# Side-chain edits to a minibinder against a Streptomycetaceae DUF4259 domain-containing protein

Target, the DUF4259 domain-containing protein (possibly a single domain of it): MGKWGYKPFENDTAADFSGDLDEAPESERLELLRAALSAVAASDGHVDAGRAEVAIAAAAVVARDFPDGEQFQSAVCGPTQSIPPVPSDFVTLAARAVDRLLDGDNDLSDDWSGEVEGERWNGTLRCLSRVLSGEQTDSPEKLW

Starting minibinder, 72 residues: SEEEEEFEEEEELIFRRMIYAAPWLIRRYRKKRRRSSNGEEVFEEFIRKLRAMIREAIEALIELMIRRLLAQ

Structure prediction before any mutation:
Amino acid sequence: MGKWGYKPFENDTAADFSGDLDEAPESERLELLRAALSAVAASDGHVDAGRAEVAIAAAAVVARDFPDGEQFQSAVCGPTQSIPPVPSDFVTLAARAVDRLLDGDNDLSDDWSGEVEGERWNGTLRCLSRVLSGEQTDSPEKLW
Amino acid sequence: SEEEEEFEEEEELIFRRMIYAAPWLIRRYRKKRRRSSNGEEVFEEFIRKLRAMIREAIEALIELMIRRLLAQ
Repeated sequence: MGKWGYKPFENDTAADFSGDLDEAPESERLELLRAALSAVAASDGHVDAGRAEVAIAAAAVVARDFPDGEQFQSAVCGPTQSIPPVPSDFVTLAARAVDRLLDGDNDLSDDWSGEVEGERWNGTLRCLSRVLSGEQTDSPEKLW
Repeated sequence: SEEEEEFEEEEELIFRRMIYAAPWLIRRYRKKRRRSSNGEEVFEEFIRKLRAMIREAIEALIELMIRRLLAQ
């Protein structure tokens, strides 16, 4: 799996998911988001890296309309087509998915645990969870 | 020094972002070109995204260079 950073769209899997959203009919885009989030939020077993990356990307899309959600977006590798208004229960689902990945038992957190940038990955997910919860972030980081 | 190693790591991350994101953009462009009846529009979108990626990298490198000089 190609990845170039720790932010939500900085890998091939997330970027391909954004392309899938753009190519899907508008009426199907919410279900793609829901399915991606549910695959992780509802999981009581080990989560593979692919599902983890797709869920993080979907959570970032859900966060786009929140204060401080822009930090998670990507003009290059993120979705560019309109997303219908996201139902409020997707916000809860997204936060659950992110928190599930922070709790471990997934390939992605395992891969990052030995890396120098692993704390930045964890920090990104914590910030995403806080934004989805409606909490004020103290100091939004620049994406660059 | 430890600070210099951190700057070098940030620089490497910026280059890594370019090195891996560009191939993805190219693969996406080729896929869209094969599927689209409007190749000019697909090419223009690809160029816009490529320009945005390069601009972001240049801006990040300039900002890093300034921080590095101010830390000396």

The starting site combined nonpolar loop residues of the target, notably Trp4 and Val76, with the acidic Glu10, Asp12, Asp16, Glu23 and Glu117. Helix 1 of the binder supplied most of the contacts, and helix 2 also reached target Val76. All structures and effects on binding came from a structure prediction model and should be read as plausible estimates, not measurements.

Each design was made from, and compared with, the best one so far, called the reference.

## Helix 1 at target Asp12 and Trp4

Tyrosine in place of binder Arg27 weakened predicted binding. The arginine had formed a salt bridge with target Asp12, which a neutral ring cannot do. That loss was a plausible cause, although the edited binder could not be placed reliably on the target.

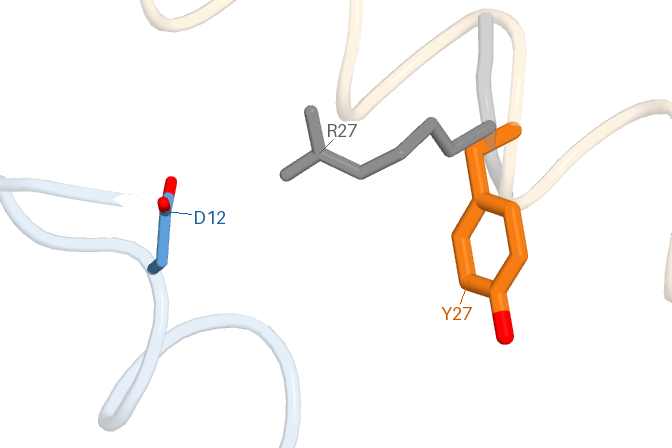
Tyrosine (orange) in place of binder Arg27 (gray), with target Asp12 in blue. Here and below, any dashes link polar atoms that lie close in one sampled model; some don't hold up in repeat predictions, and the text doesn't count them.

With tryptophan in place of binder Tyr20, predicted affinity was about the same. Both rings rested against target Trp4, and the larger one offered no evident advantage.

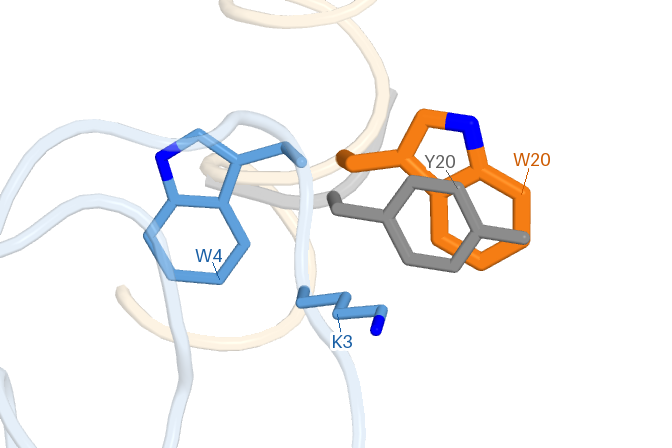
Tryptophan in place of binder Tyr20, with target Lys3 and Trp4.

Valine in place of binder Arg17 gave stronger predicted binding. The arginine had lain against target Trp4 and paired with Glu10, but it also sat near the positive Lys7. Valine only grazed Trp4, and elsewhere binder Arg67 came close to the like-charged target Arg120. Relief of the repulsion with Lys7 may have outweighed the lost salt bridge. This design became the reference.

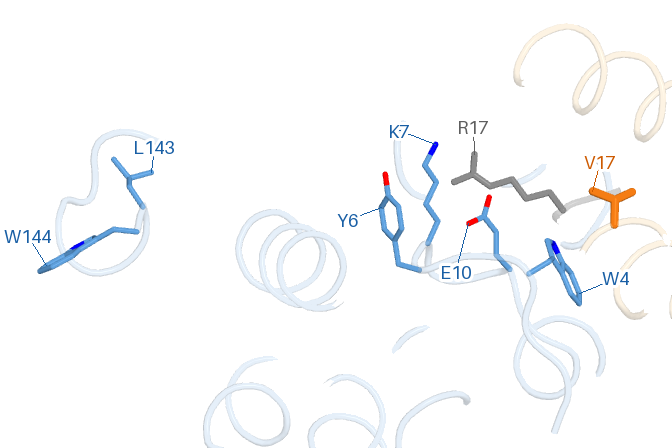
Valine in place of binder Arg17, with target residues including Trp4, Lys7 and Glu10.

## Helix 2 outside the contact surface

Alanine in place of binder Glu41 left predicted binding essentially unchanged. Neither side chain made a lasting contact with the target, so the edit had little to act on.

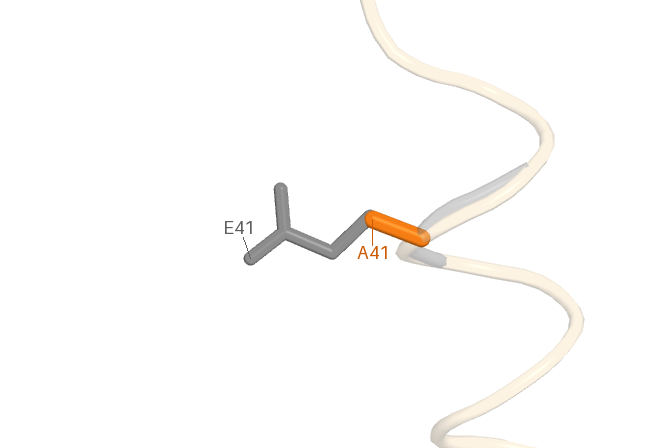
Alanine in place of binder Glu41, with the old binder laid onto the new pose and no target residue near enough to draw.

## Helix 1 at the target's N-terminal loop

Threonine in place of binder Tyr20 lowered predicted affinity. In the reference, the tyrosine covered target Gly2, Lys3 and Trp4. With threonine, the binder's placement was too uncertain for its contacts to be read.

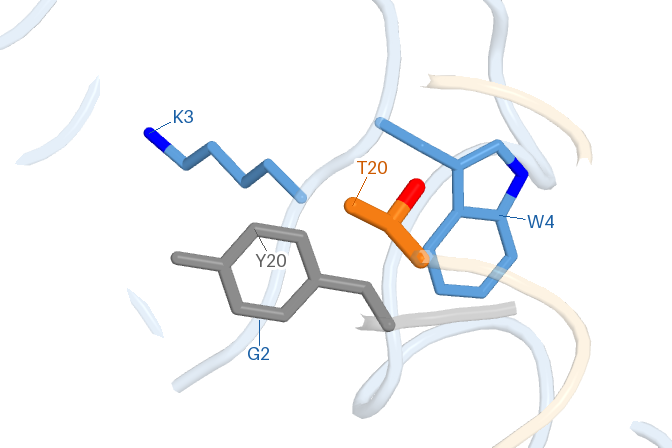
Threonine in place of binder Tyr20, with target Gly2, Lys3 and Trp4.

Glycine in place of binder Tyr20 raised predicted affinity and was carried forward. Glycine kept only a faint contact with target Trp4, while binder Val17 settled against target Glu10. Binder Arg16 lost its packing against target Trp4, binder Lys31 lost a salt bridge to target Glu23, and binder Arg67 was no longer near target Arg120.

Size alone could not explain this position, since tryptophan was neutral and threonine unfavorable. Removing the side chain may have let the helix seat differently, whereas branched threonine gave up the aromatic contact without making the same room.

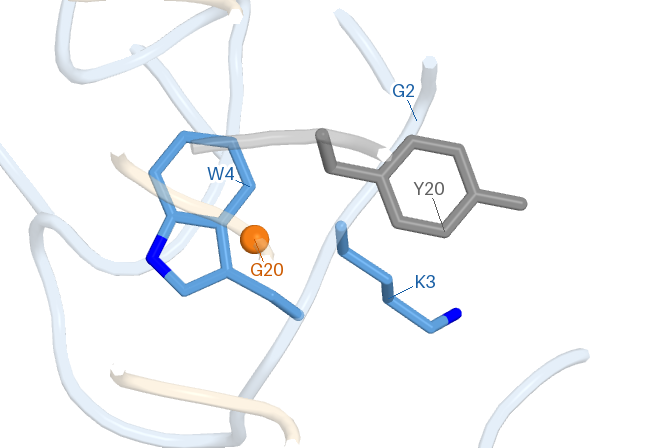
Glycine in place of binder Tyr20, with target Gly2, Lys3 and Trp4.

## Both helices, around target Asp12, Trp4 and Val76

Alanine in place of binder Arg27, together with leucine in place of Lys49, made predicted binding weaker. On helix 1, Ala27 could not keep the salt bridge to target Asp12, and binder Arg28 lost its bridge to target Glu23. On helix 2, Lys49 had brushed target Ala75, Val76 and Thr80, and leucine brushed only Ala75 and Val76. The lost charge pairs were a likely cause, but the two edits were not separated.

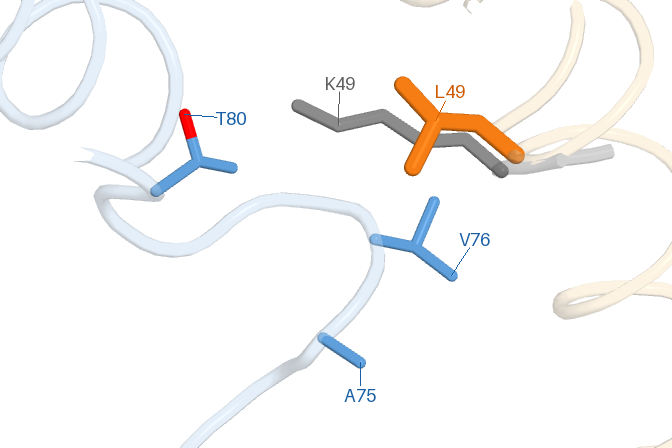
Leucine in place of binder Lys49, with target Ala75, Val76 and Thr80.

With methionine in place of binder Pro23, predicted binding was far stronger, and the design became the reference. Neither residue held a steady contact with the target, although binder Arg16 regained its packing against target Trp4. The contacts hardly accounted for so large a gain. Proline lacks the backbone NH needed for a helical hydrogen bond, so replacing it may have made helix 1 more regular just ahead of the interface residues Trp24 and Leu25.

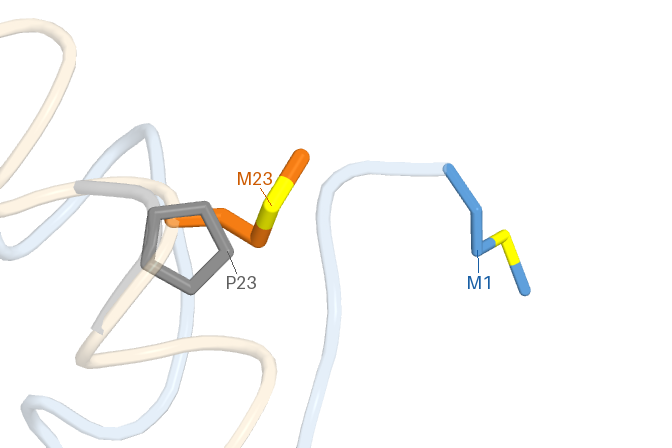
Methionine in place of binder Pro23, with target Met1.

A design with methionine in place of binder Arg16 and valine in place of Ala52 had similar predicted affinity. Arg16 had packed against target Trp4, hydrogen-bonded to its backbone and paired with target Glu117, whereas methionine merely skimmed Trp4. On helix 2, valine turned a marginal contact with target Val76 into firm packing. Binder Arg28 also gained a salt bridge to target Asp20, and binder Lys49 a hydrogen bond to the backbone of target Ala75. Gains and losses may have cancelled, and neither edit was kept.

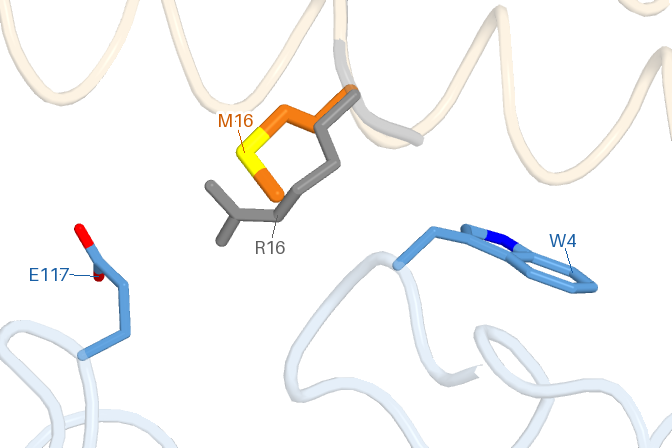
Methionine in place of binder Arg16, with target Trp4 and Glu117.

Combining methionine in place of binder Glu10 with tyrosine in place of Arg27 lowered predicted affinity. Position 10 exchanged a slight contact with target Arg120 for packing against target Trp144. Position 27 gave up its salt bridge to target Asp12 for a glancing contact with Asp16, and binder Ala21 came off target Trp4. The methionine's share was unknown, but every design lacking Arg27 had fared worse, which suggested that its charge pair mattered.

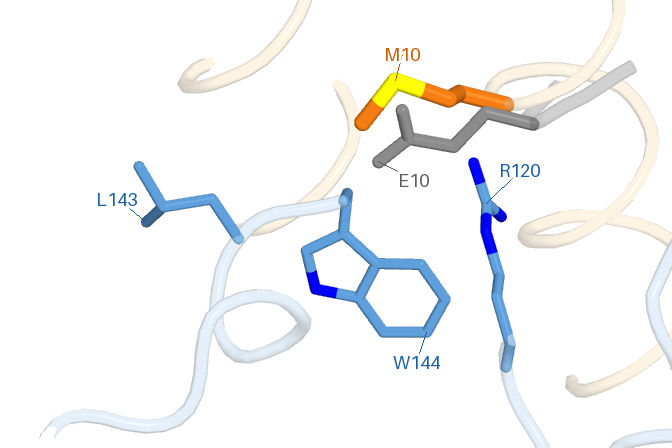
Methionine in place of binder Glu10, with target Arg120, Leu143 and Trp144.

Phenylalanine in place of binder Leu25 led to weaker predicted binding. Leucine had reached from helix 1 to target Val76, while phenylalanine found no stable partner. Binder Trp24 gained packing against target Asp16, and binder Arg28 gained salt bridges to target Asp16 and Asp20, but these did not compensate. The rigid ring probably fitted beside Val76 less well than leucine did.

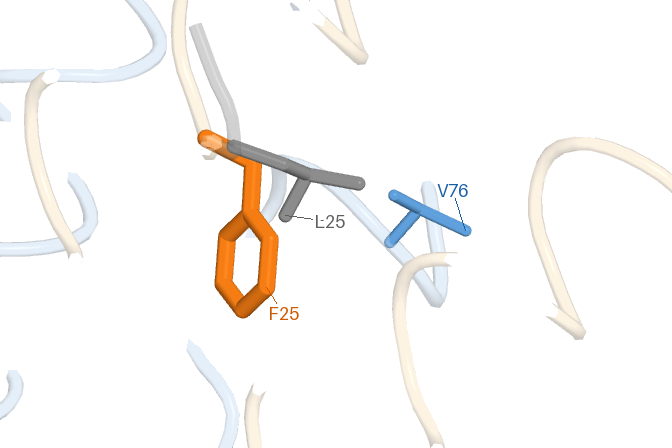
Phenylalanine in place of binder Leu25, with target Val76.

## The first half of helix 1, from target Glu10 to Arg120

With threonine in place of binder Val17, predicted affinity was lower. Both residues lay against target Trp4 and Glu10, and threonine added a hydrogen bond to the Trp4 backbone. Binder Trp24 also gained contact with target Asp12. The contacts therefore did not explain the decline. Because the two side chains are alike in shape, the cost of partly burying a hydroxyl was one possible reason.

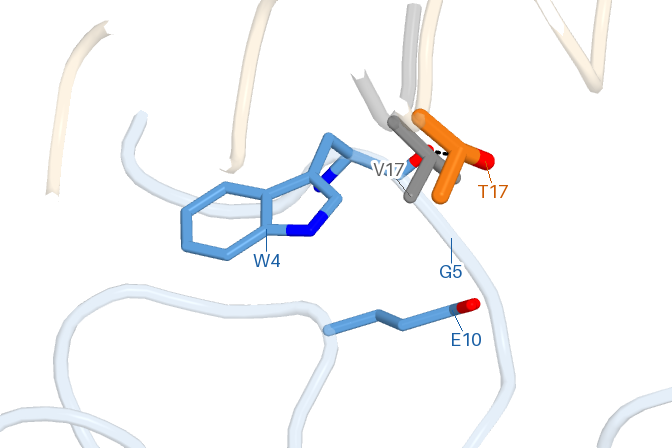
Threonine in place of binder Val17, with target Trp4, Gly5 and Glu10.

Serine in place of binder Leu13 made no clear difference to predicted binding. Nonpolar packing against target Tyr6 gave way to a hydrogen bond with target Glu117, apparently an even trade. Leucine was retained.

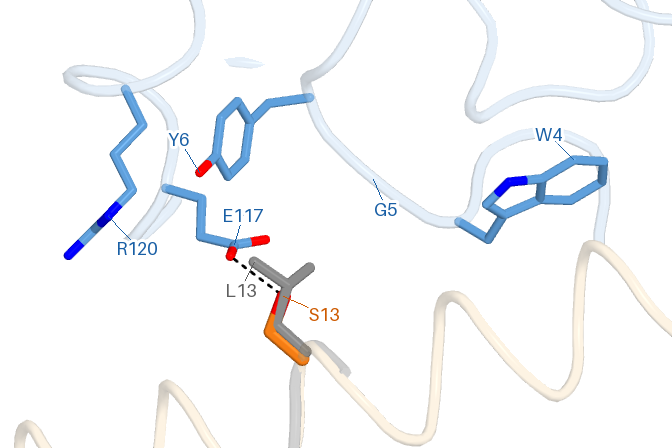
Serine in place of binder Leu13, with target residues including Tyr6 and Glu117.

Aspartate in place of binder Glu9 left predicted affinity about level. Glutamate had only skirted target Val116 and Glu117, and the shorter acid kept a similarly light contact with Val116.

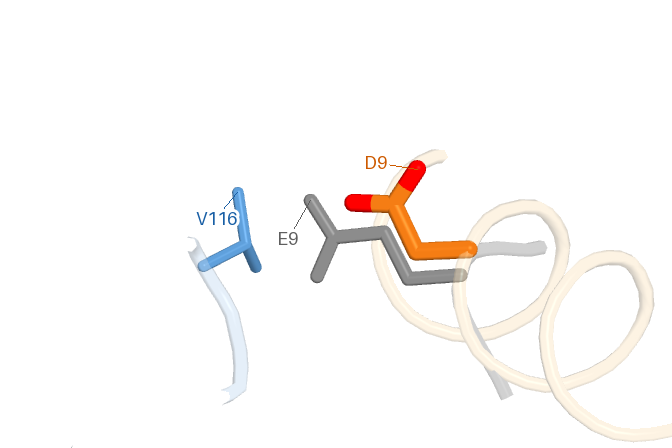
Aspartate in place of binder Glu9, with target Val116.

With arginine in place of binder Glu9 and asparagine in place of Glu10, predicted binding was much as before. Both glutamates had made only marginal contacts. Arg9 lay against target Val116, Asn10 hydrogen-bonded to target Arg120 and the Leu143 backbone, and binder Arg67 met target Trp144. Binder Arg16, however, lost its salt bridge to target Glu117. The added contacts brought no net benefit, and the reference stood.

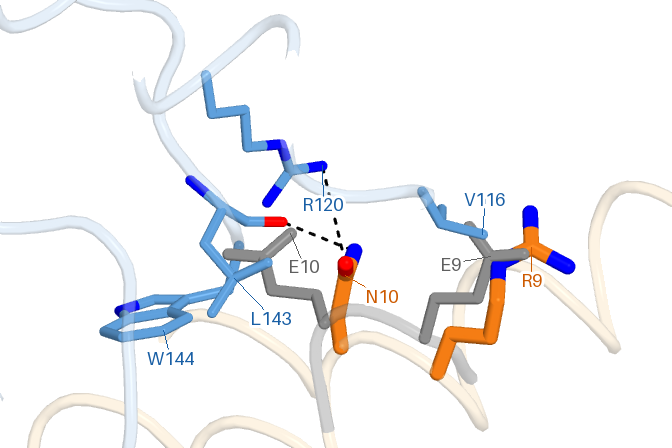
Arginine in place of binder Glu9 and asparagine in place of Glu10, with target Val116, Arg120, Leu143 and Trp144.

## Target Asp22, Glu23 and the Val76 loop

Arginine in place of both binder Lys32 and Lys49 strengthened predicted binding, and both edits were kept. On helix 1, position 32 went from no lasting contact to a light one with target Glu23. On helix 2, Lys49 had only grazed target Val76 and Thr80. Arg49 formed a salt bridge with target Asp22, hydrogen-bonded to the backbone of Val76 and Gly78, and packed against Val76. Elsewhere, binder Glu10 paired with target Arg120, while binder Glu45 came near the like-charged target Asp22.

Arginine's broad guanidinium group can serve several acceptors at once, which suits an acid lying beside exposed loop backbone. The contacts pointed toward position 49, but neither edit was tested alone.

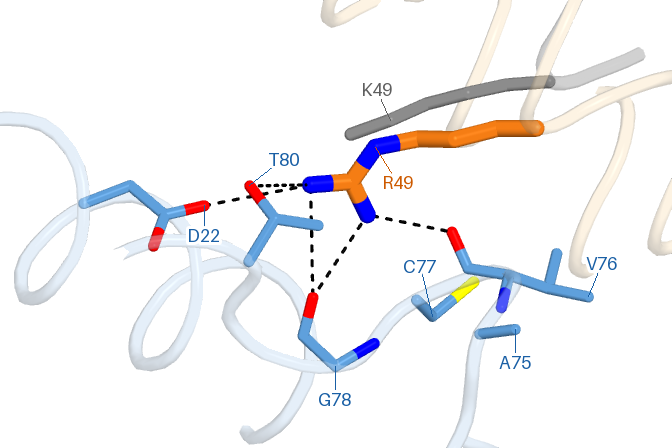
Arginine in place of binder Lys49, with target residues including Asp22, Val76 and Gly78.

Glutamine in place of binder Arg28 gave comparable predicted affinity and was not adopted. The salt bridge to target Glu23 was reduced to light contact with Gly19 and Glu23. Binder Lys31, a turn further along helix 1, then paired with Glu23 and may have covered the loss.

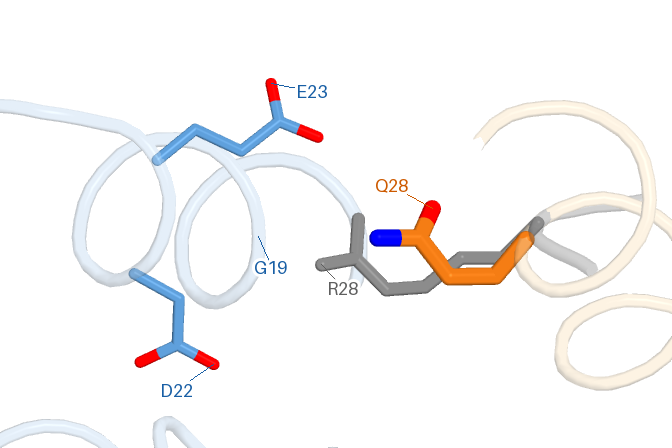
Glutamine in place of binder Arg28, with target Gly19, Asp22 and Glu23.

## Helix 1 at target Val116

With glutamine in place of binder Glu9, predicted binding scarcely changed. Glutamate rested against target Val116 in this reference, and glutamine touched it more loosely. Binder Arg16 also lost its salt bridge to target Glu117, at no evident cost. The edit was not kept.

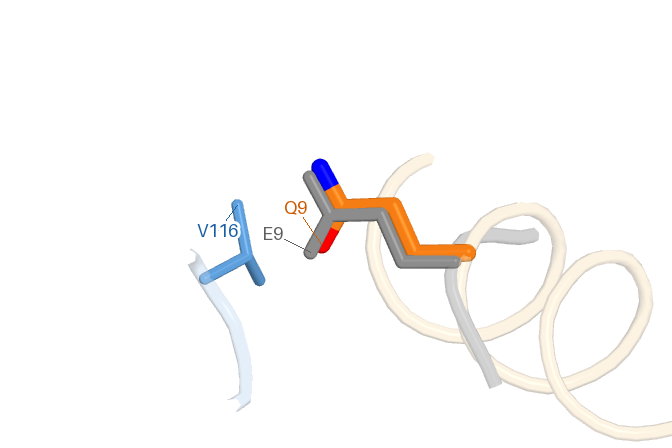
Glutamine in place of binder Glu9, with target Val116.

## The whole interface

The best design carried valine in place of Arg17, glycine in place of Tyr20, methionine in place of Pro23, and arginine in place of both Lys32 and Lys49. Its predicted binding was far stronger than that of the starting design, and its interface was modelled with confidence.

Final minibinder: SEEEEEFEEEEELIFRVMIGAAMWLIRRYRKRRRRSSNGEEVFEEFIRRLRAMIREAIEALIELMIRRLLAQ

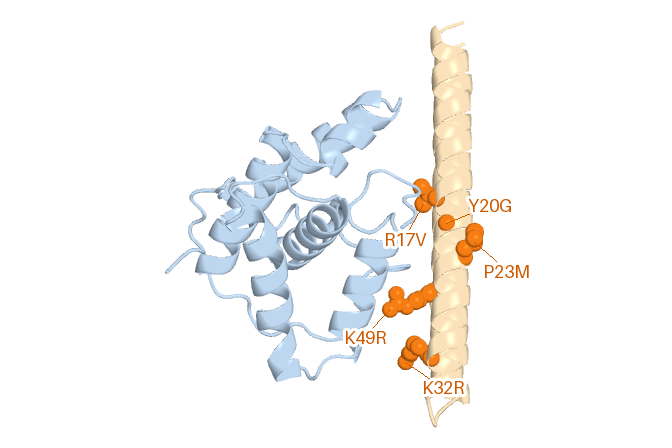
The final complex, with the target in pale blue, the binder in pale orange and the side chains that differ from the start as orange spheres.

Around target Trp4 and Glu10, the predictions favored a compact, nonpolar face on helix 1, made of Val17, Gly20 and the unedited Ala21, with methionine preferred to proline at nearby position 23. Binder Trp24, which was never varied, lay against target Trp4, Ala15 and Cys77 and hydrogen-bonded to Asp16. Target Val76 was covered by binder Leu25 and the likewise unedited Met53.

Opposite the target's acids, the predictions favored arginine at binder position 27, paired with Asp12, and the joint change to arginine at positions 32 and 49, with Arg49 linking target Asp22 to the Val76 loop. Binder positions 9, 13, 28 and 41 tolerated the edits tried. The predictions argued against removing Arg27, against phenylalanine at 25, against threonine at 17 or 20, and against arginine at 17 beside target Lys7. Additional contacts alone were not a reliable route to higher predicted affinity.